The only tryptophan in the target, an SMc04008-like domain-containing protein from Alphaproteobacteria, sits in a mostly helical site that mixes greasy and charged side chains. The binder is a nanobody, numbered sequentially along its chain rather than by an antibody scheme. All structures and outcomes here are computed, and nothing was measured in a lab.

Target: MTPEIDDKTAAAAFRRLIKHLQHRTDAQNVDLMGLAGFCRNCLGDWVSEASSGTLDREAARHAVYGMPYAEFKARYQQPATAEQLARMDASVAKNRHREELLDEALDESFPASDPPSMTEPGSKD

Starting nanobody: QVQLQESGGGLVQAGGSLRLSCAASGSTSNIFYMGWYRQAPGKLRELVAAIDMDGIASYADSVKGRFTISRDNAKNTVYLQMNSLKAEDTAVYYCNAIGMEGLFLRRYWGQGTQVTVSS

Co-folded model of the target and the binder:
């Protein structure tokens, strides 16, 4: 059973999330990607998309970082290590692509013929 | 929707040099990292080098001091300058990119280019 979170509660929780990430300047975007397959830039893009484009990518990133993204990079971003990059690559490979999610939703309505070849995007390595 | 095209592989004597290129096309404004992986027969694919949008480079320990990754923003191209090549550098080298496709991070691969170092 999944409780519903209303819009006001979700907005307040999201604002706490981005304030926390703004505080945790030691947490590199490469580490977030390695752990969970997304980073602060992803949150910015999600904000921009949810605004139907009234916040462009730069403005949405500014809101998530609490400063212009270029400034955050200059102050806090460290060069990634080979280990961080390898972990990021392995983590991002686990993200499902939109094409795979769409094909899964359609499978139960297909007739008894073979489906098209759509399993190649996001190939495993 | 990013396509990666490698070039520059080939046969070279130990101690020699090669320069690999990887041209990116498509939705390149959402790329966070580009780089190179390599895979020798019977071995796991391994990171060689990566470079972010600001030109900050990272290297595997095995290639530090011998390889240099760089980028040309006007051409959306990254280069791997490989100097002091050794037999153990023999592998297929793959260009790699990590970036946003829609709302999801995705990784992209080129087709690979063979580098063979003879002694």
């Amino acid at each position: 059973m999944t409780p519903e979170i209303d819009d006001k509660t979700a907005a307040a929780a999201f604002r706490r999330l981005i304030k926390h990430l703004q505080h945790r300047t030691d947490a590199q975007n490469v580490d977030l990607m390695g752990l969970a397959g997304f980073c602060r830039n992803c949150l910015g893009d999600w904000v921009s998309e949810a605004s139907s484009g009234t916040l462009d990518r730069e403005a949405a990133r500014h809101a998530v970082y609490g400063m212009p993204y270029a400034e955050f990079k200059a102050r806090y971003q460290q060069p990634a290590t080979a280990e961080q990059l390898a972990r990021m690559d392995a983590s991002v490979a686990k993200n499902r692509h939109r094409e795979e999610l769409l094909d899964e939703a359609l499978d139960e309505s297909f007739p008894a013929s073979d489906p098209p070849s759509m399993t190649e995007p996001g190939s495993k390595d | 929707q990013v396509q990666l095209q490698e070039s520059g592989g080939g046969l070279v004597q130990a101690g020699g040099s090669l320069r690999l290129s990887c041209a990116a096309s498509g939705s390149t404004s959402n790329i966070f990292y580009m780089g190179w992986y390599r895979q020798a027969p019977g071995k796991l694919r391994e990171l060689v080098a990566a470079i972010d949008m600001d030109g900050i480079a990272s290297y595997a320990d095995s290639v530090k001091g011998r390889f240099t990754i760089s980028r040309d923003n006007a051409k959306n191209t990254v280069y791997l300058q490989m100097n002091s090549l050794k037999a153990e550098d023999t592998a297929v080298y793959y260009c790699n990119a990590i970036g946003m496709e829609g709302l999801f991070l995705r990784r992209y691969w080129g087709q690979g280019t063979q580098v063979t170092v003879s002694s």

Mutations always belong to the binder. Each candidate is made from the incumbent, the best design so far, and compared with it.

## Candidate 1

What does N30S/R106Y do to the starting design? Predicted binding is about unchanged, so the incumbent stays. In a shifted pose, CDR1 position 30 gives up its hydrogen bond to target R57, while the CDR3 tyrosine settles against target R96 and E99. The two effects may cancel.

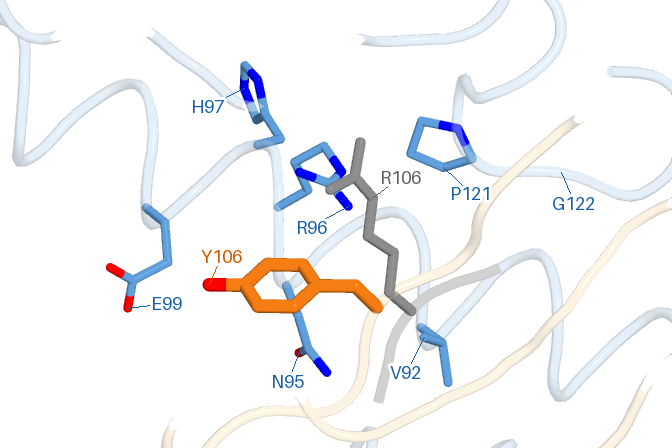
R106Y near target R96 and E99, with the old side chain gray, the new one orange and target residues blue. Throughout, dashed lines are the polar contacts of just the one model drawn; some don't hold up in repeat predictions, and the text doesn't count them.

## Candidate 2

How does N30D/D54R/L105R/R107W fare? It is a large predicted loss, with no reliable pose. Binder D54 and R107 had formed salt bridges with target K73 and D89, and binder L105 lay among target M33, F38, C42 and V92. Removing both charge pairs and putting a charge in that greasy pocket could each hurt.

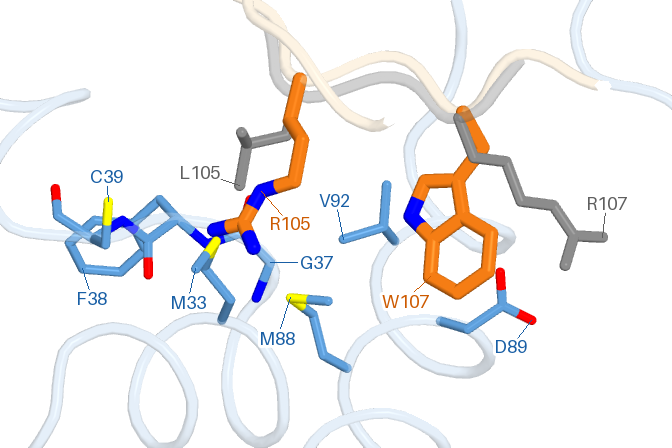
L105R/R107W laid onto the earlier pose, near target M33, F38, D89 and V92.

## Candidate 3

What follows from F32Y/L105I? A large predicted gain makes this the incumbent. In CDR1, phenylalanine rested only on target N41; tyrosine also reaches M33 and C42 and hydrogen-bonds to D45, presumably through its added hydroxyl. In CDR3, isoleucine trades target M33 and V92 for W46, keeping F38, C42 and the backbone bond to N95. Neither mutation can be credited alone.

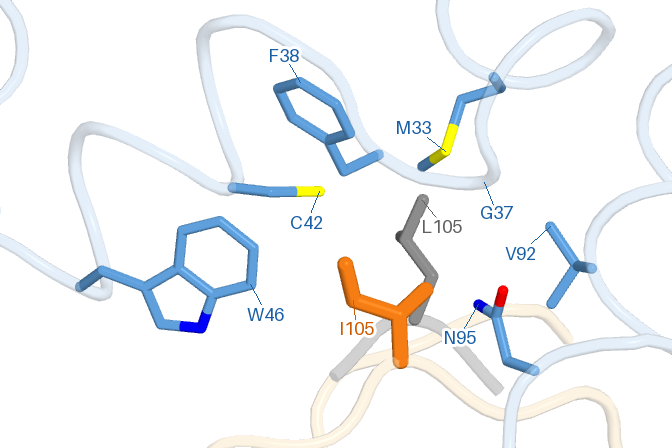
L105I among target F38, C42, W46 and N95.

## Candidate 4

And Y32W/A50L/N96S/F104Y? The predicted loss is large, and the model cannot place the binder with confidence. Tryptophan lacks the hydroxyl available to target D45, and serine may be too short to keep binder N96's hydrogen bond to target D89.

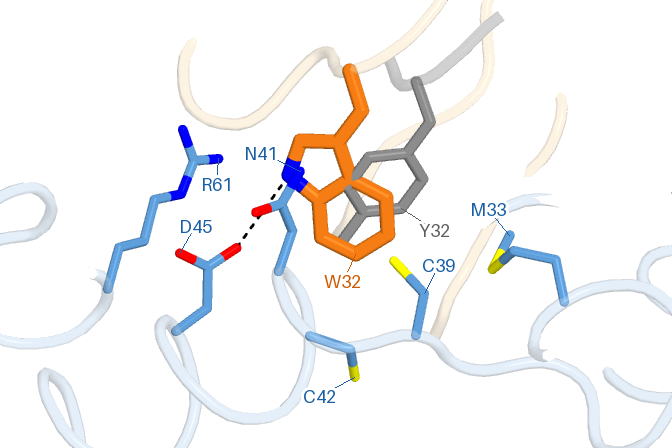
Y32W beside target M33, N41, C42 and D45.

## Candidate 5

Where does S29D/A50M/I98V/L103F land? It gives a plain predicted loss. Positions 29, 50 and 103 keep their partners, but the smaller valine in CDR3 no longer reaches target M88. Binder Y37 and N96 also let go of target D89, suggesting a looser hold on that helix.

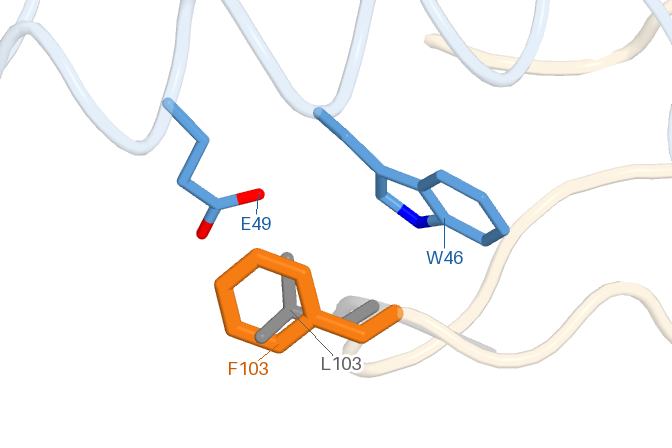
L103F beside target W46 and E49.

## Candidate 6

What about A50F/R106K? The result is a predicted loss. Lysine forms a salt bridge with target E99, and the CDR2 phenylalanine adds target M88 to its contact with L85. However, binder Y33 loses target L85 and framework L47 loses target A82, so the ring may crowd its neighbours.

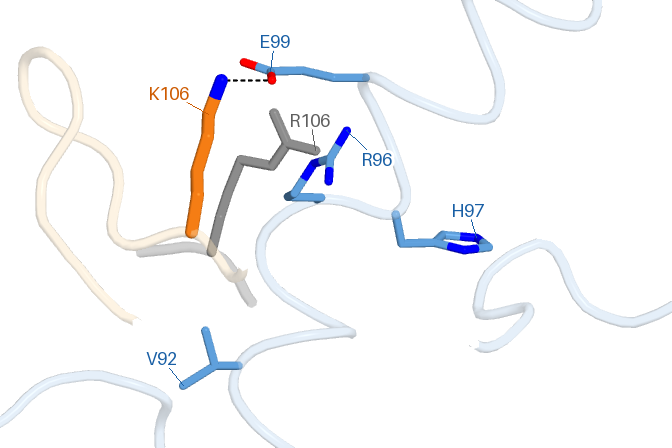
R106K near target R96 and E99.

## Candidate 7

How does Y59P/R106D compare? It brings a large predicted loss. Aspartate pairs with target R96, but the pose moves, breaking binder N96's bond to target D89 and binder L103's backbone bond to target W46. Binder Y59 only grazed target A82, so proline may act by distorting the CDR2 backbone.

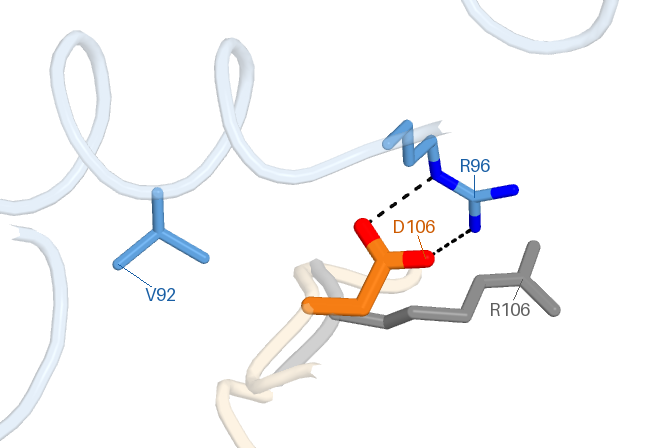
R106D near target V92 and R96, with the old binder laid onto the new pose.

## Candidate 8

What comes of N30S/R107I? This is a plain predicted gain and becomes the incumbent. Serine hydrogen-bonds to target D45 as well as R57. Isoleucine gives up the salt bridge with target D89 but lies along D89, V92 and A93, a largely nonpolar stretch of helix. Framework Y37 now hydrogen-bonds to target D89, perhaps compensating for the missing charge pair.

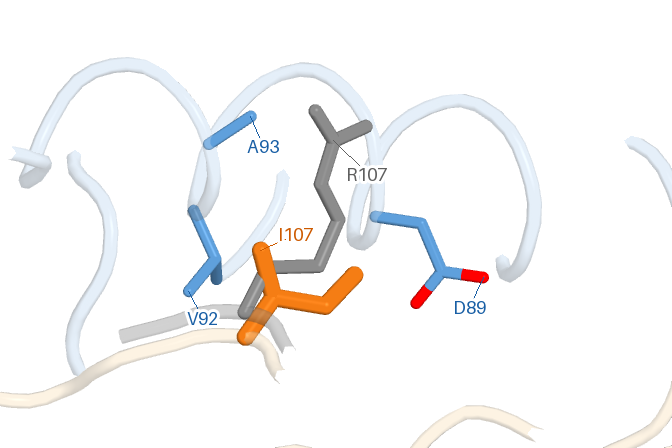
R107I beside target D89, V92 and A93.

## Candidate 9

What is the effect of Y32R/I105T? A large loss is predicted, and no dependable pose emerges. Arginine removes the ring that covered target M33, N41 and C42. Threonine is branched like isoleucine but smaller and polar, probably a poor match for target F38 and W46.

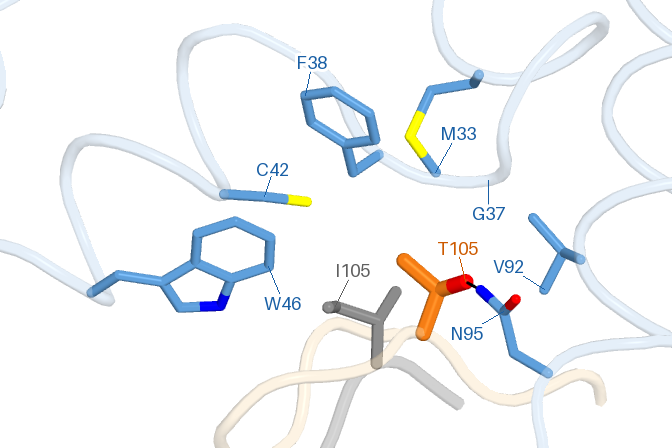
I105T near target F38, C42 and W46.

## Candidate 10

How does D52N/L103D/I105L/I107R turn out? The model predicts a large loss. Asparagine keeps the bond to target Q77, and arginine restores the salt bridge with target D89. But aspartate hardly reaches target W46, where binder L103 had offered a hydrophobic surface and a backbone bond. Leucine 105 also leaves target W46, so uncovering that ring is a plausible cost.

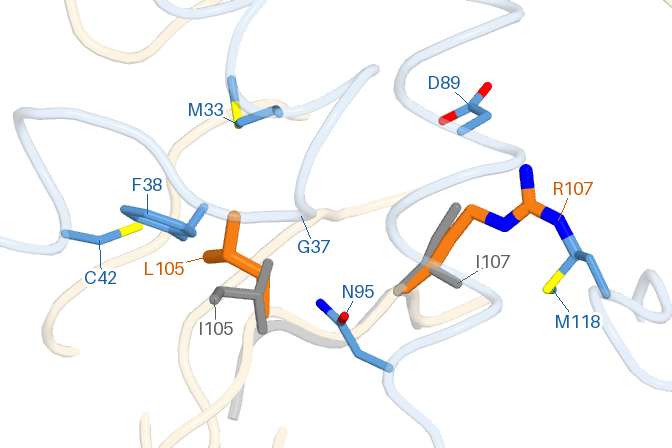
I105L/I107R near target M33, C42 and D89, with the old binder laid onto the new pose.

## Candidate 11

What happens with Y32N/F104W? Here the predicted loss is large. Tryptophan finds target H97 and E99, where phenylalanine had no lasting partner. Asparagine holds none of the tyrosine's contacts, the pose shifts, and binder S30 loses target D45 and R57. The tyrosine seems to anchor CDR1.

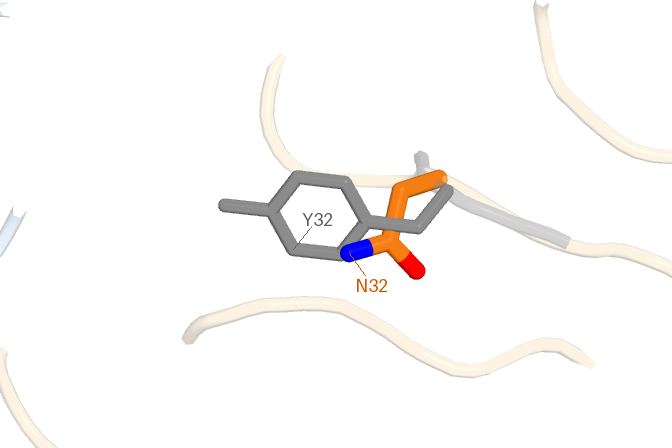
Y32N, with the old binder laid onto the new pose and no target residue near enough to draw.

## Candidate 12

And S30D/F104I/I105W/R106L? It amounts to a large predicted loss. Aspartate forms a salt bridge with target R57 but drops D45, while positions 104 and 106 pick up target N95 and R96. Tryptophan 105 loses target F38 and W46, and its bulk may drive the shift that separates binder Y32 from target N41, C42 and D45.

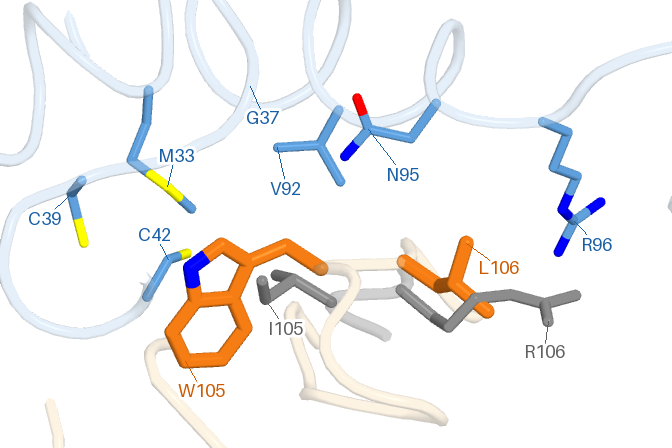
I105W/R106L near target M33, C42 and R96, with the old binder laid onto the new pose.

## Candidate 13

What does S30D/E101Q/F104D/I107Y do? It produces a large predicted loss and leaves the pose uncertain. Positions 101 and 104 had no persistent contacts to lose. Aspartate 30 might repel target D45, and tyrosine might fit poorly against target V92 and A93, but the cause is unresolved.

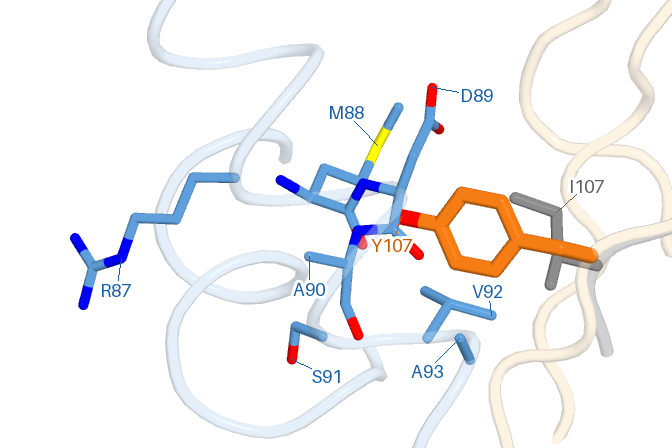
I107Y laid onto the earlier pose, near target D89, V92 and A93.

## Candidate 14

How does S58N/I105L/R106E/I107P perform? A large predicted loss results. Asparagine keeps the bond to target A80's backbone, and glutamate pairs with target R96, though close to the like-charged E99. Leucine again leaves target F38 and W46. Proline loses target D89, as do binder N96 and I98, possibly because CDR3 is reshaped.

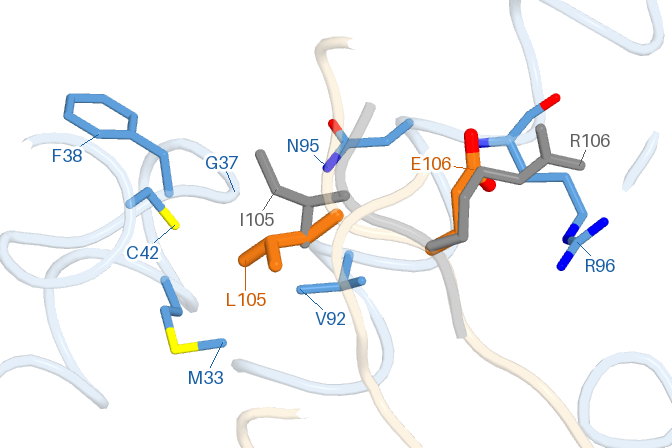
I105L/R106E near target M33, C42 and R96, with the old binder laid onto the new pose.

## Candidate 15

Where does D52N/L103D/F104I/I105L stand? The outcome is a large predicted loss. The pose shifts, and asparagine loses the bond to target Q77. Aspartate keeps the backbone bond to target W46, but neither position 103 nor 105 packs against it. Isoleucine 104's new contacts with target R96 and H97 apparently cannot compensate.

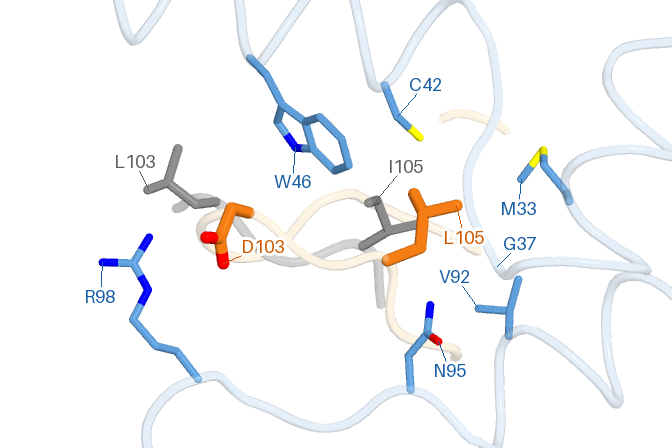
I105L/L103D near target M33, C42 and W46.

## Candidate 16

What follows from M53E/I56L/F104V/R106L? A plain predicted gain makes it the incumbent. In CDR2, glutamate forms a salt bridge with target R61, which methionine only brushed, and leucine reaches target Q77. In CDR3, leucine 106 rests on target R96, while valine 104 has no regular partner. New contacts around an intact core probably explain the gain, though no single mutation is isolated.

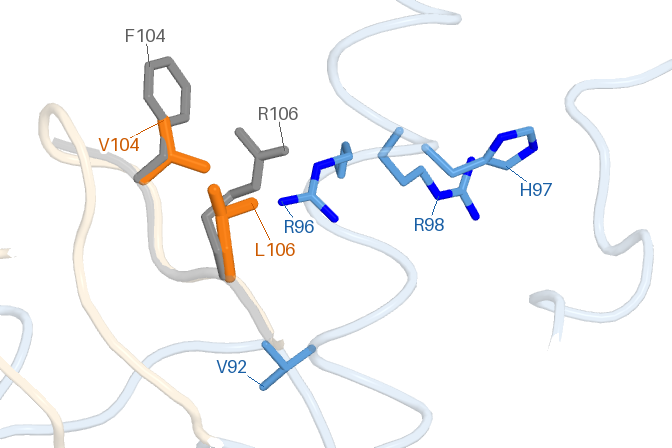
R106L/F104V near target V92, R96 and H97.

## What this target wants

Candidate 16 is the best design overall, a large predicted gain over the start with a confidently modelled interface. It carries N30S/F32Y/M53E/I56L/F104V/L105I/R106L/R107I.

Final nanobody: QVQLQESGGGLVQAGGSLRLSCAASGSTSSIYYMGWYRQAPGKLRELVAAIDEDGLASYADSVKGRFTISRDNAKNTVYLQMNSLKAEDTAVYYCNAIGMEGLVILIYWGQGTQVTVSS

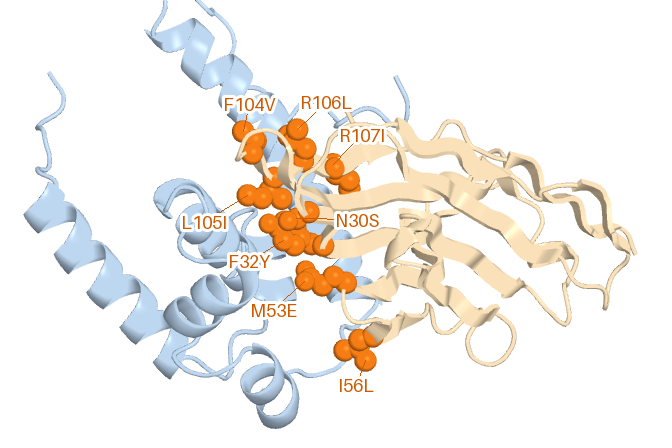
The final complex, with the target pale blue, the binder pale orange and side chains that differ from the start as orange spheres.

The predictions favor tyrosine at binder position 32, covering target M33, N41 and C42 and bonding to D45, with serine at 30 linking target D45 and R57. In CDR3 they favor medium-sized hydrophobic side chains: M100, L103 and I105 around target W46, and I98 and I107 near target V92. Binder Y37 and N96 supply hydrogen bonds to target D89. In CDR2, acidic E53 and D54 face target R61 and K73, D52 bonds to target Q77, and a small A50 sits against target L85.

Because mutations came in groups, the warnings are inferences. The predictions disfavor replacing binder Y32, enlarging A50, putting polar or bulky residues at 105, aspartate at 30 or 103, and proline at 59 or 107. New contacts at 104 or 106, even salt bridges, do not appear to repay a loosened hold on target D45, W46 or D89.